Substitutions in a nanobody against a Bacillaceae anti-anti-sigma factor

Target sequence: MSLTVNKKVKGKTLILKVKGVLDISTVHVIASYLKEIDHIETLIFDLSDLELIDSTGIGTILNAIYLSQEKHISN

Starting nanobody sequence: QVKLEESGGGSVQTGGSLRLTCAASGRIDDDYLVGWFRQAPGKEREFVSGIVLINGVAGYADSVKGRFTISRDNAKNTVDLQMNSLKPEDTAIYYCAAFNTLDIDLRRPDNIYWGQGTQVTVSS

Predicted structure:
Amino acid sequence: MSLTVNKKVKGKTLILKVKGVLDISTVHVIASYLKEIDHIETLIFDLSDLELIDSTGIGTILNAIYLSQEKHISN
Amino acid sequence: QVKLEESGGGSVQTGGSLRLTCAASGRIDDDYLVGWFRQAPGKEREFVSGIVLINGVAGYADSVKGRFTISRDNAKNTVDLQMNSLKPEDTAIYYCAAFNTLDIDLRRPDNIYWGQGTQVTVSS
């Protein structure tokens, strides 16, 4: 099972296009890109080419959303 | 602005079935991941199932896999959870939530919308 993530940064927008399988064996790829979120105003997960997701994959998407809320609160 | 309302909860015996509906008022289109969560008394809220609306890809917690099915009805603007082979340990308040995945505005705190919950009780 494989995951491809295409990253684009346009201004203060981070776009992650996710293709393939997002599960416990592949979520680390997403986590590495989320380290860049501090300089970003808008995050886009393009999941249109996603083939499979499990509870860990969904949890990774949720963590990114919670990080955006923490960024707004924790100043 | 999105408002979510759960329905379809109730009481059934072990082995029974229920169908929960998460109805959205407002725009809940392909931008969203919609999930079902549950919370039993004295326990933390846990993930049950979720569906990526743009392509219908669904995920399930191990505890419900094979018994529960999540689906989207685009015409009714709903996300449903069909719950079969219910067990007493499925007893909980079930919540739906919508998470914007295609436009997460990091300048705003309102990227998640939650329903009010619906009670499911499974007796032995």
């Amino acid at each position: 099972m494989s995951l491809t993530v295409n990253k684009k940064v346009k201004g203060k927008t981070l776009i992650l296009k996710v293709k393939g399988v997002l599960d416990i064996s592949t979520v680390h790829v997403i986590a590495s890109y989320l380290k860049e979120i501090d300089h970003i105003e808008t995050l886009i997960f393009d999941l249109s080419d996603l083939e499979l997701i499990d509870s860990t994959g969904i949890g990774t998407i949720l963590n990114a959303i919670y990080l955006s809320q923490e960024k707004h609160i924790s100043n | 602005q999105v408002k979510l309302e759960e329905s379809g909860g109730g009481s059934v015996q072990t082995g029974g079935s229920l169908r929960l509906t998460c109805a959205a008022s407002g725009r809940i289109d392909d931008d969203y991941l919609v999930g079902w969560f549950r919370q039993a008394p004295g326990k933390e809220r846990e993930f049950v199932s979720g569906i990526v609306l743009i392509n219908g890809v669904a995920g399930y917690a191990d505890s419900v896999k094979g018994r529960f099915t999540i689906s989207r009805d685009n015409a009714k603007n709903t996300v449903d959870l069909q719950m079969n082979s219910l067990k007493p340990e499925d007893t909980a308040i079930y919540y739906c939530a919508a998470f914007n995945t295609l436009d997460i505005d990091l300048r705003r705190p309102d990227n998640i919308y939650w329903g009010q919950g619906t009670q499911v009780t499974v007796s032995s």

The site on this anti-anti-sigma factor comprises a strand from Thr42 to Asp46, the loops on either side, and a largely hydrophobic helix face from Ser55 to Gln69. The binder's CDR3 pairs with the strand and leans against the helix, while its CDR2 meets the target's Leu47 to Ile53 loop. Numbering is sequential along each chain, without an antibody numbering scheme. Every structure and outcome here is computed, and none is measured.

Is G50S+T101Q+I104A predicted to bind worse than the starting design? Yes, far worse. In the original binder, Gly50 grazes target Ile58, Thr101 pairs its backbone with target Phe45, and Ile104 pairs with target Leu43 while resting against Leu43, Phe45 and Ile65. The variant cannot be placed reliably. Alanine would leave that hydrophobic patch underfilled, but any of the substitutions could be responsible.

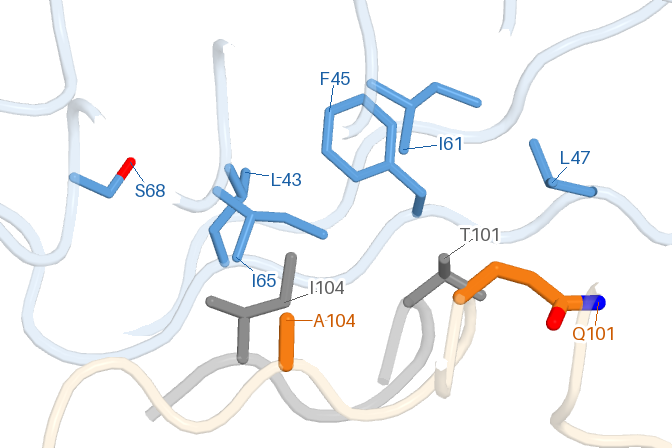
I104A and T101Q near target Leu43, Phe45 and Ile65, with old side chains gray, new ones orange and target residues blue. Here and below, any dashes link polar atoms that lie close in one sampled model; the text follows the consensus of the predictions, so the two can differ.

Does N55Y+I104L+L106I gain or lose predicted affinity? It loses a great deal, and no dependable binding position emerges. Binder Asn55 normally hydrogen-bonds to the backbone of target Leu47 and Leu50, which a bulky tyrosine may be unable to do. The other substitutions preserve hydrophobicity but move a side-chain branch at positions that pair with the target's backbone, where shape could matter.

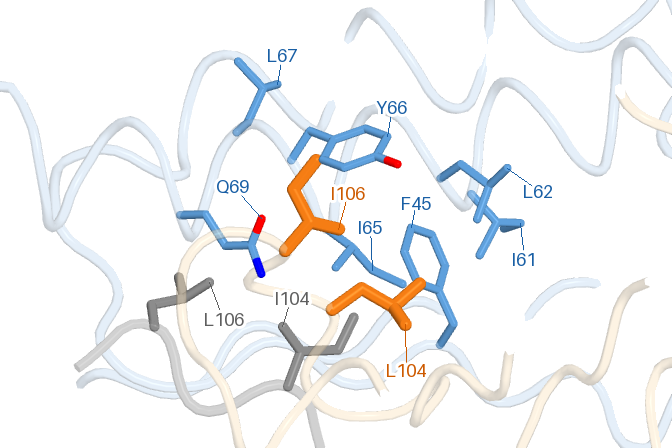
L106I and I104L, laid onto the earlier pose, near target Phe45, Ile65 and Gln69.

Does L102R+N111Q represent an improvement in modelled binding? Yes, an improvement, and it becomes the running best. Binder Leu102 only skims the target strand, whereas Arg102 lies against Ile44 and forms a salt bridge with Asp46. Binder Asn111 is similarly peripheral, but the longer Gln111 reaches target Ile65 and hydrogen-bonds to Ser68. Both plausibly help by pairing a long side chain with a polar partner, though their shares are unknown. Elsewhere, binder Phe99 gains target Ile61, and binder Ile112 loses target Tyr66.

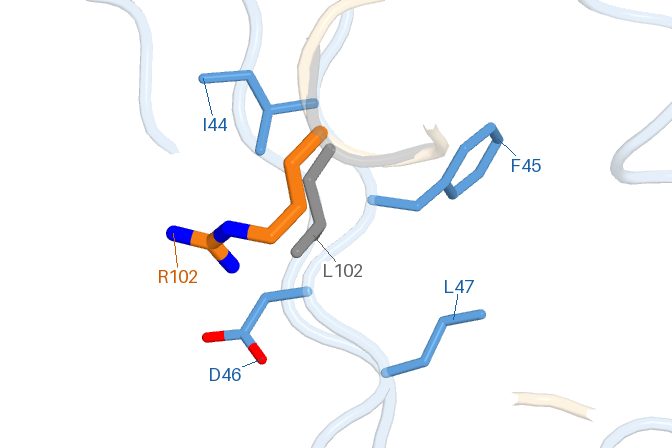
L102R beside target Ile44 and Asp46.

Is N55L+I104L+R108Y a help, a hindrance or neither for predicted binding? A large hindrance, leaving the complex uncertain. Leucine lacks the amide with which binder Asn55 can bond to the target's loop, and binder Ile104 is again reshaped. Binder Arg108 bonds to target Ser68 through its own backbone, so the cost of tyrosine there is harder to judge.

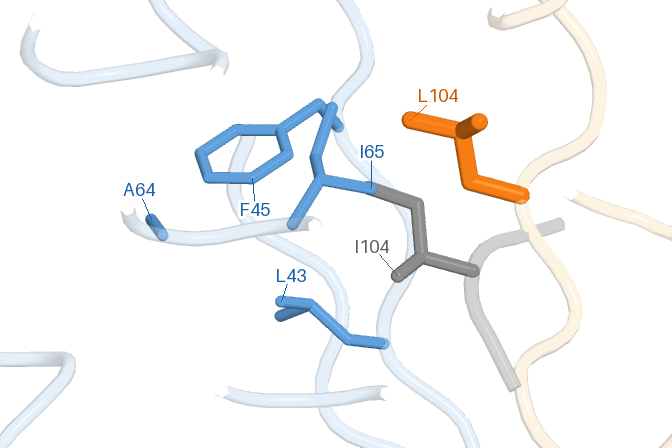
I104L near target Leu43, Phe45 and Ile65.

Is I54V+F99W expected to bind worse than the running best? No, it is about equivalent, and is not kept. Binder Val54 touches target Ser48 as isoleucine does. Binder Trp99 retains the target helix's Leu62 and Ile65 and trades Ile61 for Ile58, suggesting that this hydrophobic face accepts either aromatic ring.

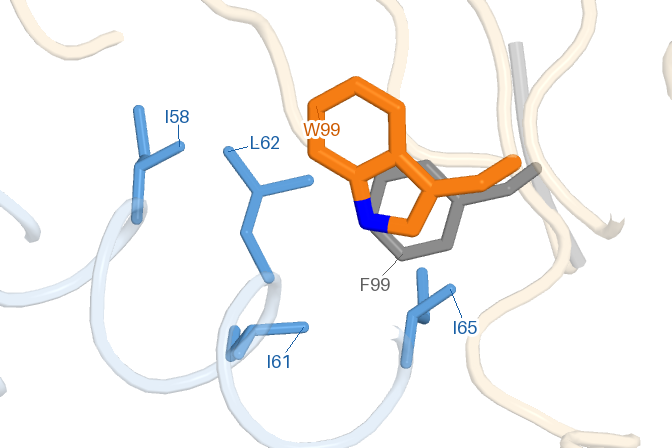
F99W beside target Ile58, Ile61, Leu62 and Ile65.

Does V52F+R102I gain or lose affinity in the model? It loses heavily, with no trustworthy placement. Isoleucine cannot maintain binder Arg102's salt bridge to target Asp46. However, the starting design docks with leucine there, so crowding may also contribute where phenylalanine replaces the binder's small Val52 against target Leu47.

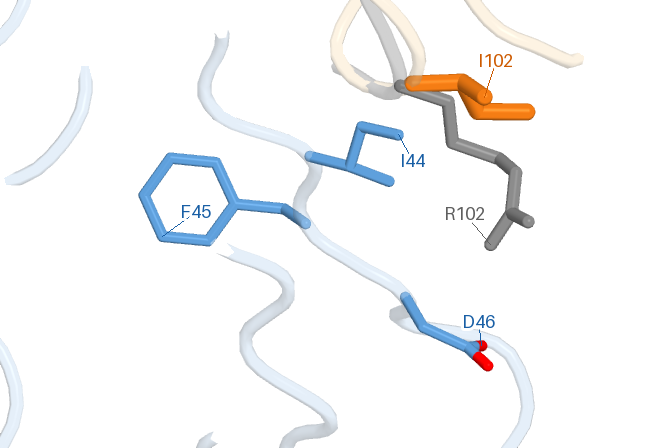
R102I near target Ile44 and Asp46.

Does F99W+L106T improve predicted binding? No, it is much the same, and the running best stands. Binder Trp99 again reaches target Ile58. Binder Thr106 gives up leucine's contacts with target Leu43 and Ser68 but keeps Ile37, Ile40, Glu41 and the backbone pairing. It also adds hydrogen bonds to the backbone of target Ile40 and Glu41, which may offset the lost hydrophobic contact.

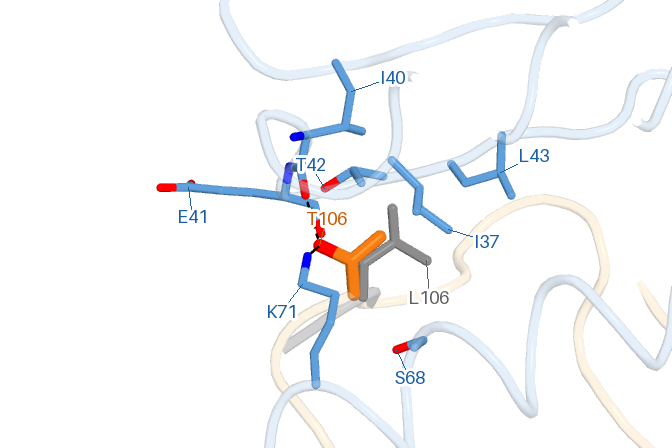
L106T near target Ile37, Ile40, Glu41 and Leu43.

What is the computed verdict on V57W+L106F: help, hindrance or neither? A severe hindrance, and the binder has no clear place on the target. Binder Val57 normally nestles against the target loop from Leu50 to Ile53, and binder Leu106 fits between target Ile37, Ile40 and Leu43. A large, rigid ring may overfill either space.

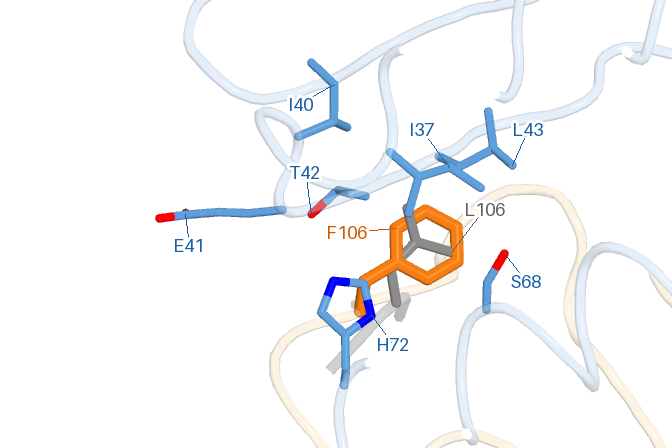
L106F near target Ile37, Ile40 and Leu43.

Is V57Y+T101R+P109V predicted to bind worse than the running best? Yes, far worse, with no credible arrangement of the chains. Another aromatic replaces binder Val57, and a long, charged arginine replaces Thr101 where it pairs with target Phase-strand partner Phe45. Binder Pro109 only brushes target Gln69 and His72, but removing it could loosen CDR3. These effects cannot be separated.

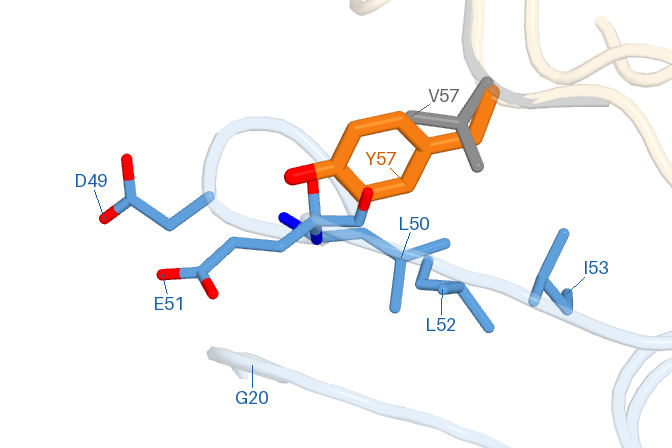
V57Y, laid onto the earlier pose, near target Leu50, Glu51, Leu52 and Ile53.

Does F99W+R107G gain or lose predicted affinity? Neither; affinity is roughly unchanged, and the pair is set aside. Binder Trp99 makes its familiar helix contacts, while Gly107 loses arginine's salt bridge to target Glu41 and makes little contact itself. That bridge appears dispensable in this setting, perhaps because water competes well for such charges.

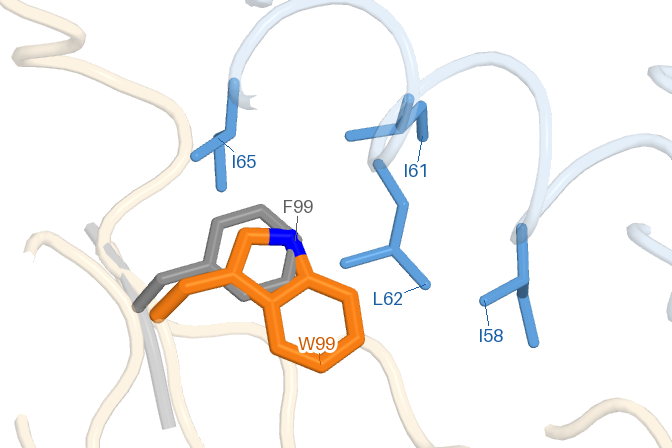
F99W near target Ile58, Ile61, Leu62 and Ile65.

Does G59N+F99E+L106G improve modelled binding? No, it is a major regression, and the docking becomes unreliable. Glutamate puts a charge where binder Phe99 meets target Ile61, Leu62 and Ile65, and glycine removes binder Leu106's side chain altogether. Either could be costly. Asparagine also adds bulk at binder Gly59, close to target Ile53 and Ile58.

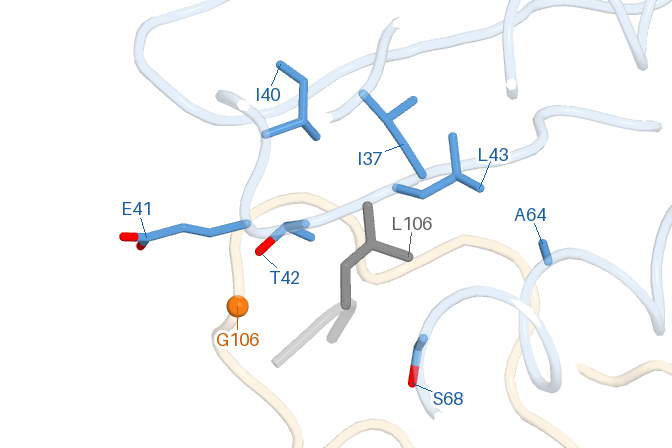
L106G, laid onto the earlier pose, near target Ile37, Ile40 and Leu43.

Would G59D+I104Y be expected to help, hinder or do neither? It hinders greatly, yielding no convincing complex. Aspartate at binder position 59 would bring a charge near the target's hydrophobic Ile53 and Ile58. Tyrosine may be too large for binder Ile104's place against target Leu43 and Phe45.

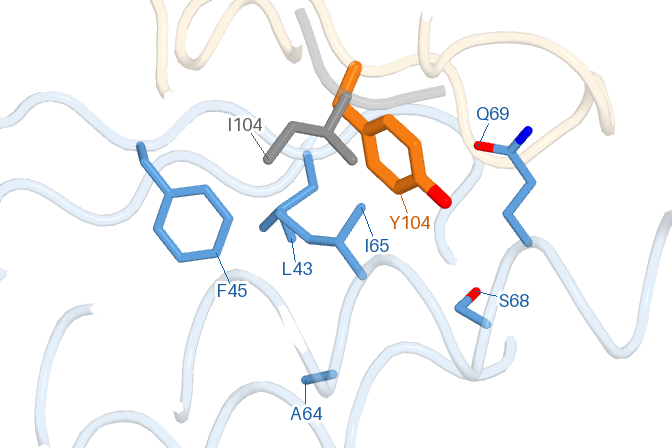
I104Y near target Leu43, Phe45 and Ile65.

Is G50K+F99W+D105Y worse in predicted binding than the running best? Yes, much worse, and its position is unresolved. Trp99 is tolerated in other variants, so suspicion falls on its companions. Lysine adds length and charge at binder Gly50, near target Ile58, while tyrosine replaces binder Asp105, which scarcely meets target Glu41 and Ser68. Such faint contacts do not settle the cause.

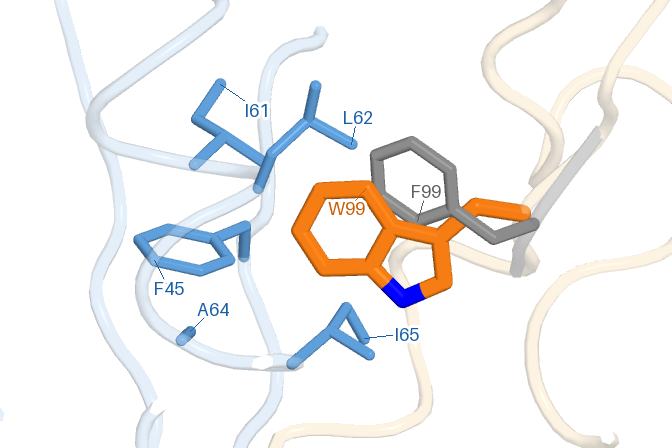
F99W, laid onto the earlier pose, near target Ile61, Leu62 and Ile65.

Does V52L+I54T+I104L gain or lose computed affinity? It loses substantially, without a dependable fit. Binder position 52 grows against target Leu47, position 54 becomes polar beside target Ser48, and position 104 changes shape. Every variant carrying I104L fares badly, which suggests that isoleucine's branching matters, although I104L never appears alone.

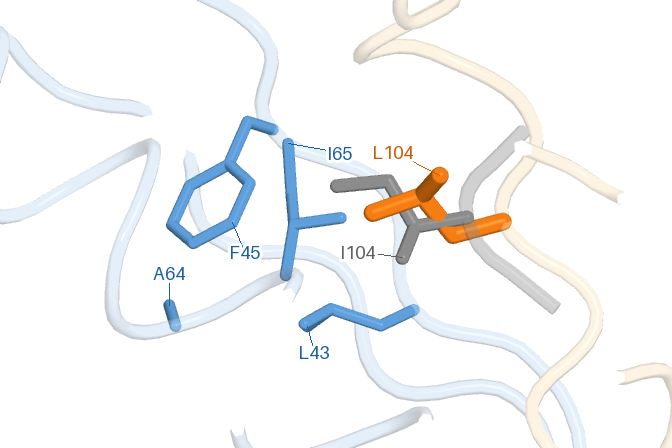
I104L beside target Leu43, Phe45 and Ala64.

Does L33I+F99W+R107G represent an improvement in predicted binding? Yes, and all three substitutions join the running best. In the binder's CDR1, Leu33 only grazes target Ile61, whereas Ile33 sits against both Ile61 and Leu47. Binder Trp99 covers target Ile58, Leu62 and Ile65, Gly107 forgoes the bridge to target Glu41, and Ile112 regains target Tyr66. Since F99W+R107G is neutral by itself, L33I makes the difference in this background, probably through a closer hydrophobic fit.

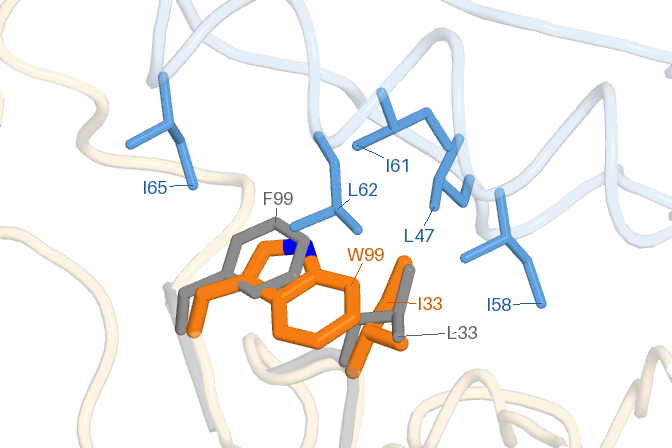
F99W and L33I near target Leu47, Ile58, Ile61, Leu62 and Ile65.

Is I54V+D110N a help, a hindrance or neither in the model? Neither, really, so it is not carried forward. Binder Val54 keeps target Ser48 and adds Leu47. Binder Asp110 has no consistent partner, and Asn110 merely approaches target Gln69. Neither change seems to alter the fit enough to matter.

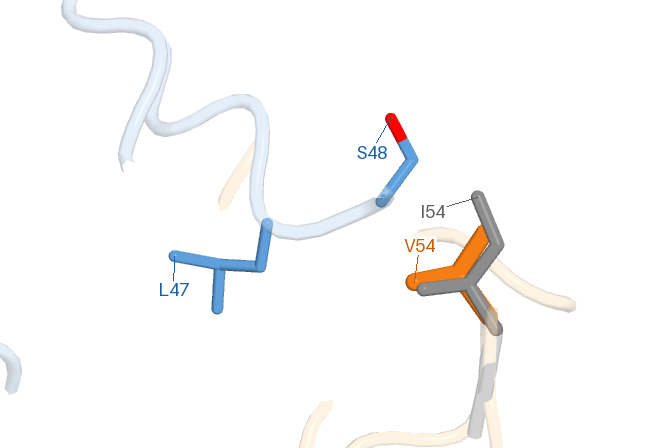
I54V beside target Leu47 and Ser48.

Is N55H+V57Y predicted to bind worse than the running best? Yes, far worse, although the variant still docks. Binder His55 bonds to the backbone of target Leu47 and Ser48, losing asparagine's bond to Leu50, and binder Tyr57 loses valine's contact with target Ile53. Binder Val52 and Leu106 also part from target Leu47 and Leu43, respectively. New contacts from binder Tyr60 to target Ser55 and binder Thr101 to target Leu47 evidently do not compensate. The larger side chains may be shifting the whole interface.

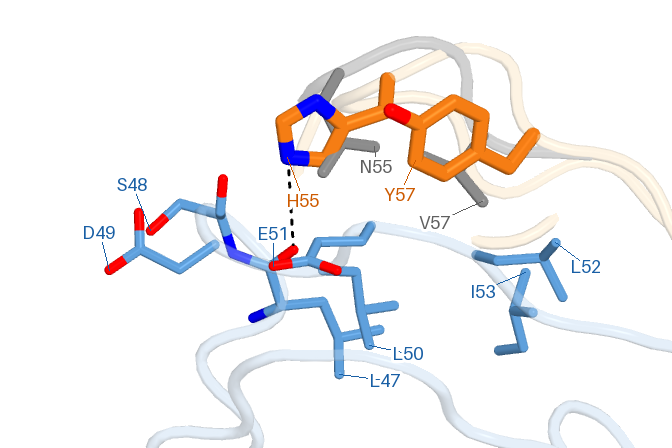
V57Y and N55H along the target loop from Leu47 to Ile53.

The best design overall carries L33I+F99W+L102R+R107G+N111Q. It is predicted to bind far better than the starting design, with moderate confidence in its interface.

Final sequence: QVKLEESGGGSVQTGGSLRLTCAASGRIDDDYIVGWFRQAPGKEREFVSGIVLINGVAGYADSVKGRFTISRDNAKNTVDLQMNSLKPEDTAIYYCAAWNTRDIDLGRPDQIYWGQGTQVTVSS

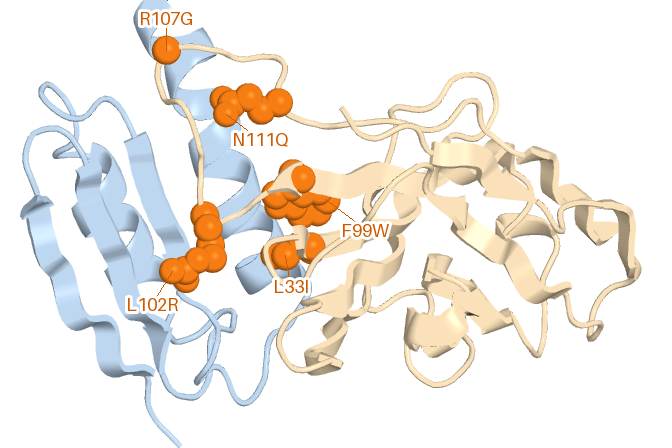
The final complex, with the target pale blue, the binder pale orange and the side chains that differ from the start as orange spheres.

The predictions favor a binder whose CDR3 pairs with the target's backbone at Phe45, Leu43 and Glu41, through binder positions 101, 104 and 106. They favor keeping Thr101 and Ile104, with leucine or threonine at 106 and an arginine at 102 that reaches target Asp46. Gln111 arrives with that arginine, but its contacts do not stand out in the final interface. The salt bridge to target Glu41 appears optional.

Against the target helix, the predictions favor hydrophobic side chains: isoleucine at binder position 33, phenylalanine or tryptophan at 99, and the unaltered Phe37, Phe47 and Ile112. Against the target's Leu47 to Ile53 loop, they favor a compact CDR2, with valines at 52 and 57, isoleucine or valine at 54, and Asn55 for backbone hydrogen bonds.

The changes to avoid appear to be added bulk at binder positions 50, 52, 55, 57 and 59, reshaping Ile104, a charge at 99, and glycine or a ring at 106. Each is seen only alongside other substitutions, so these cautions remain inferences.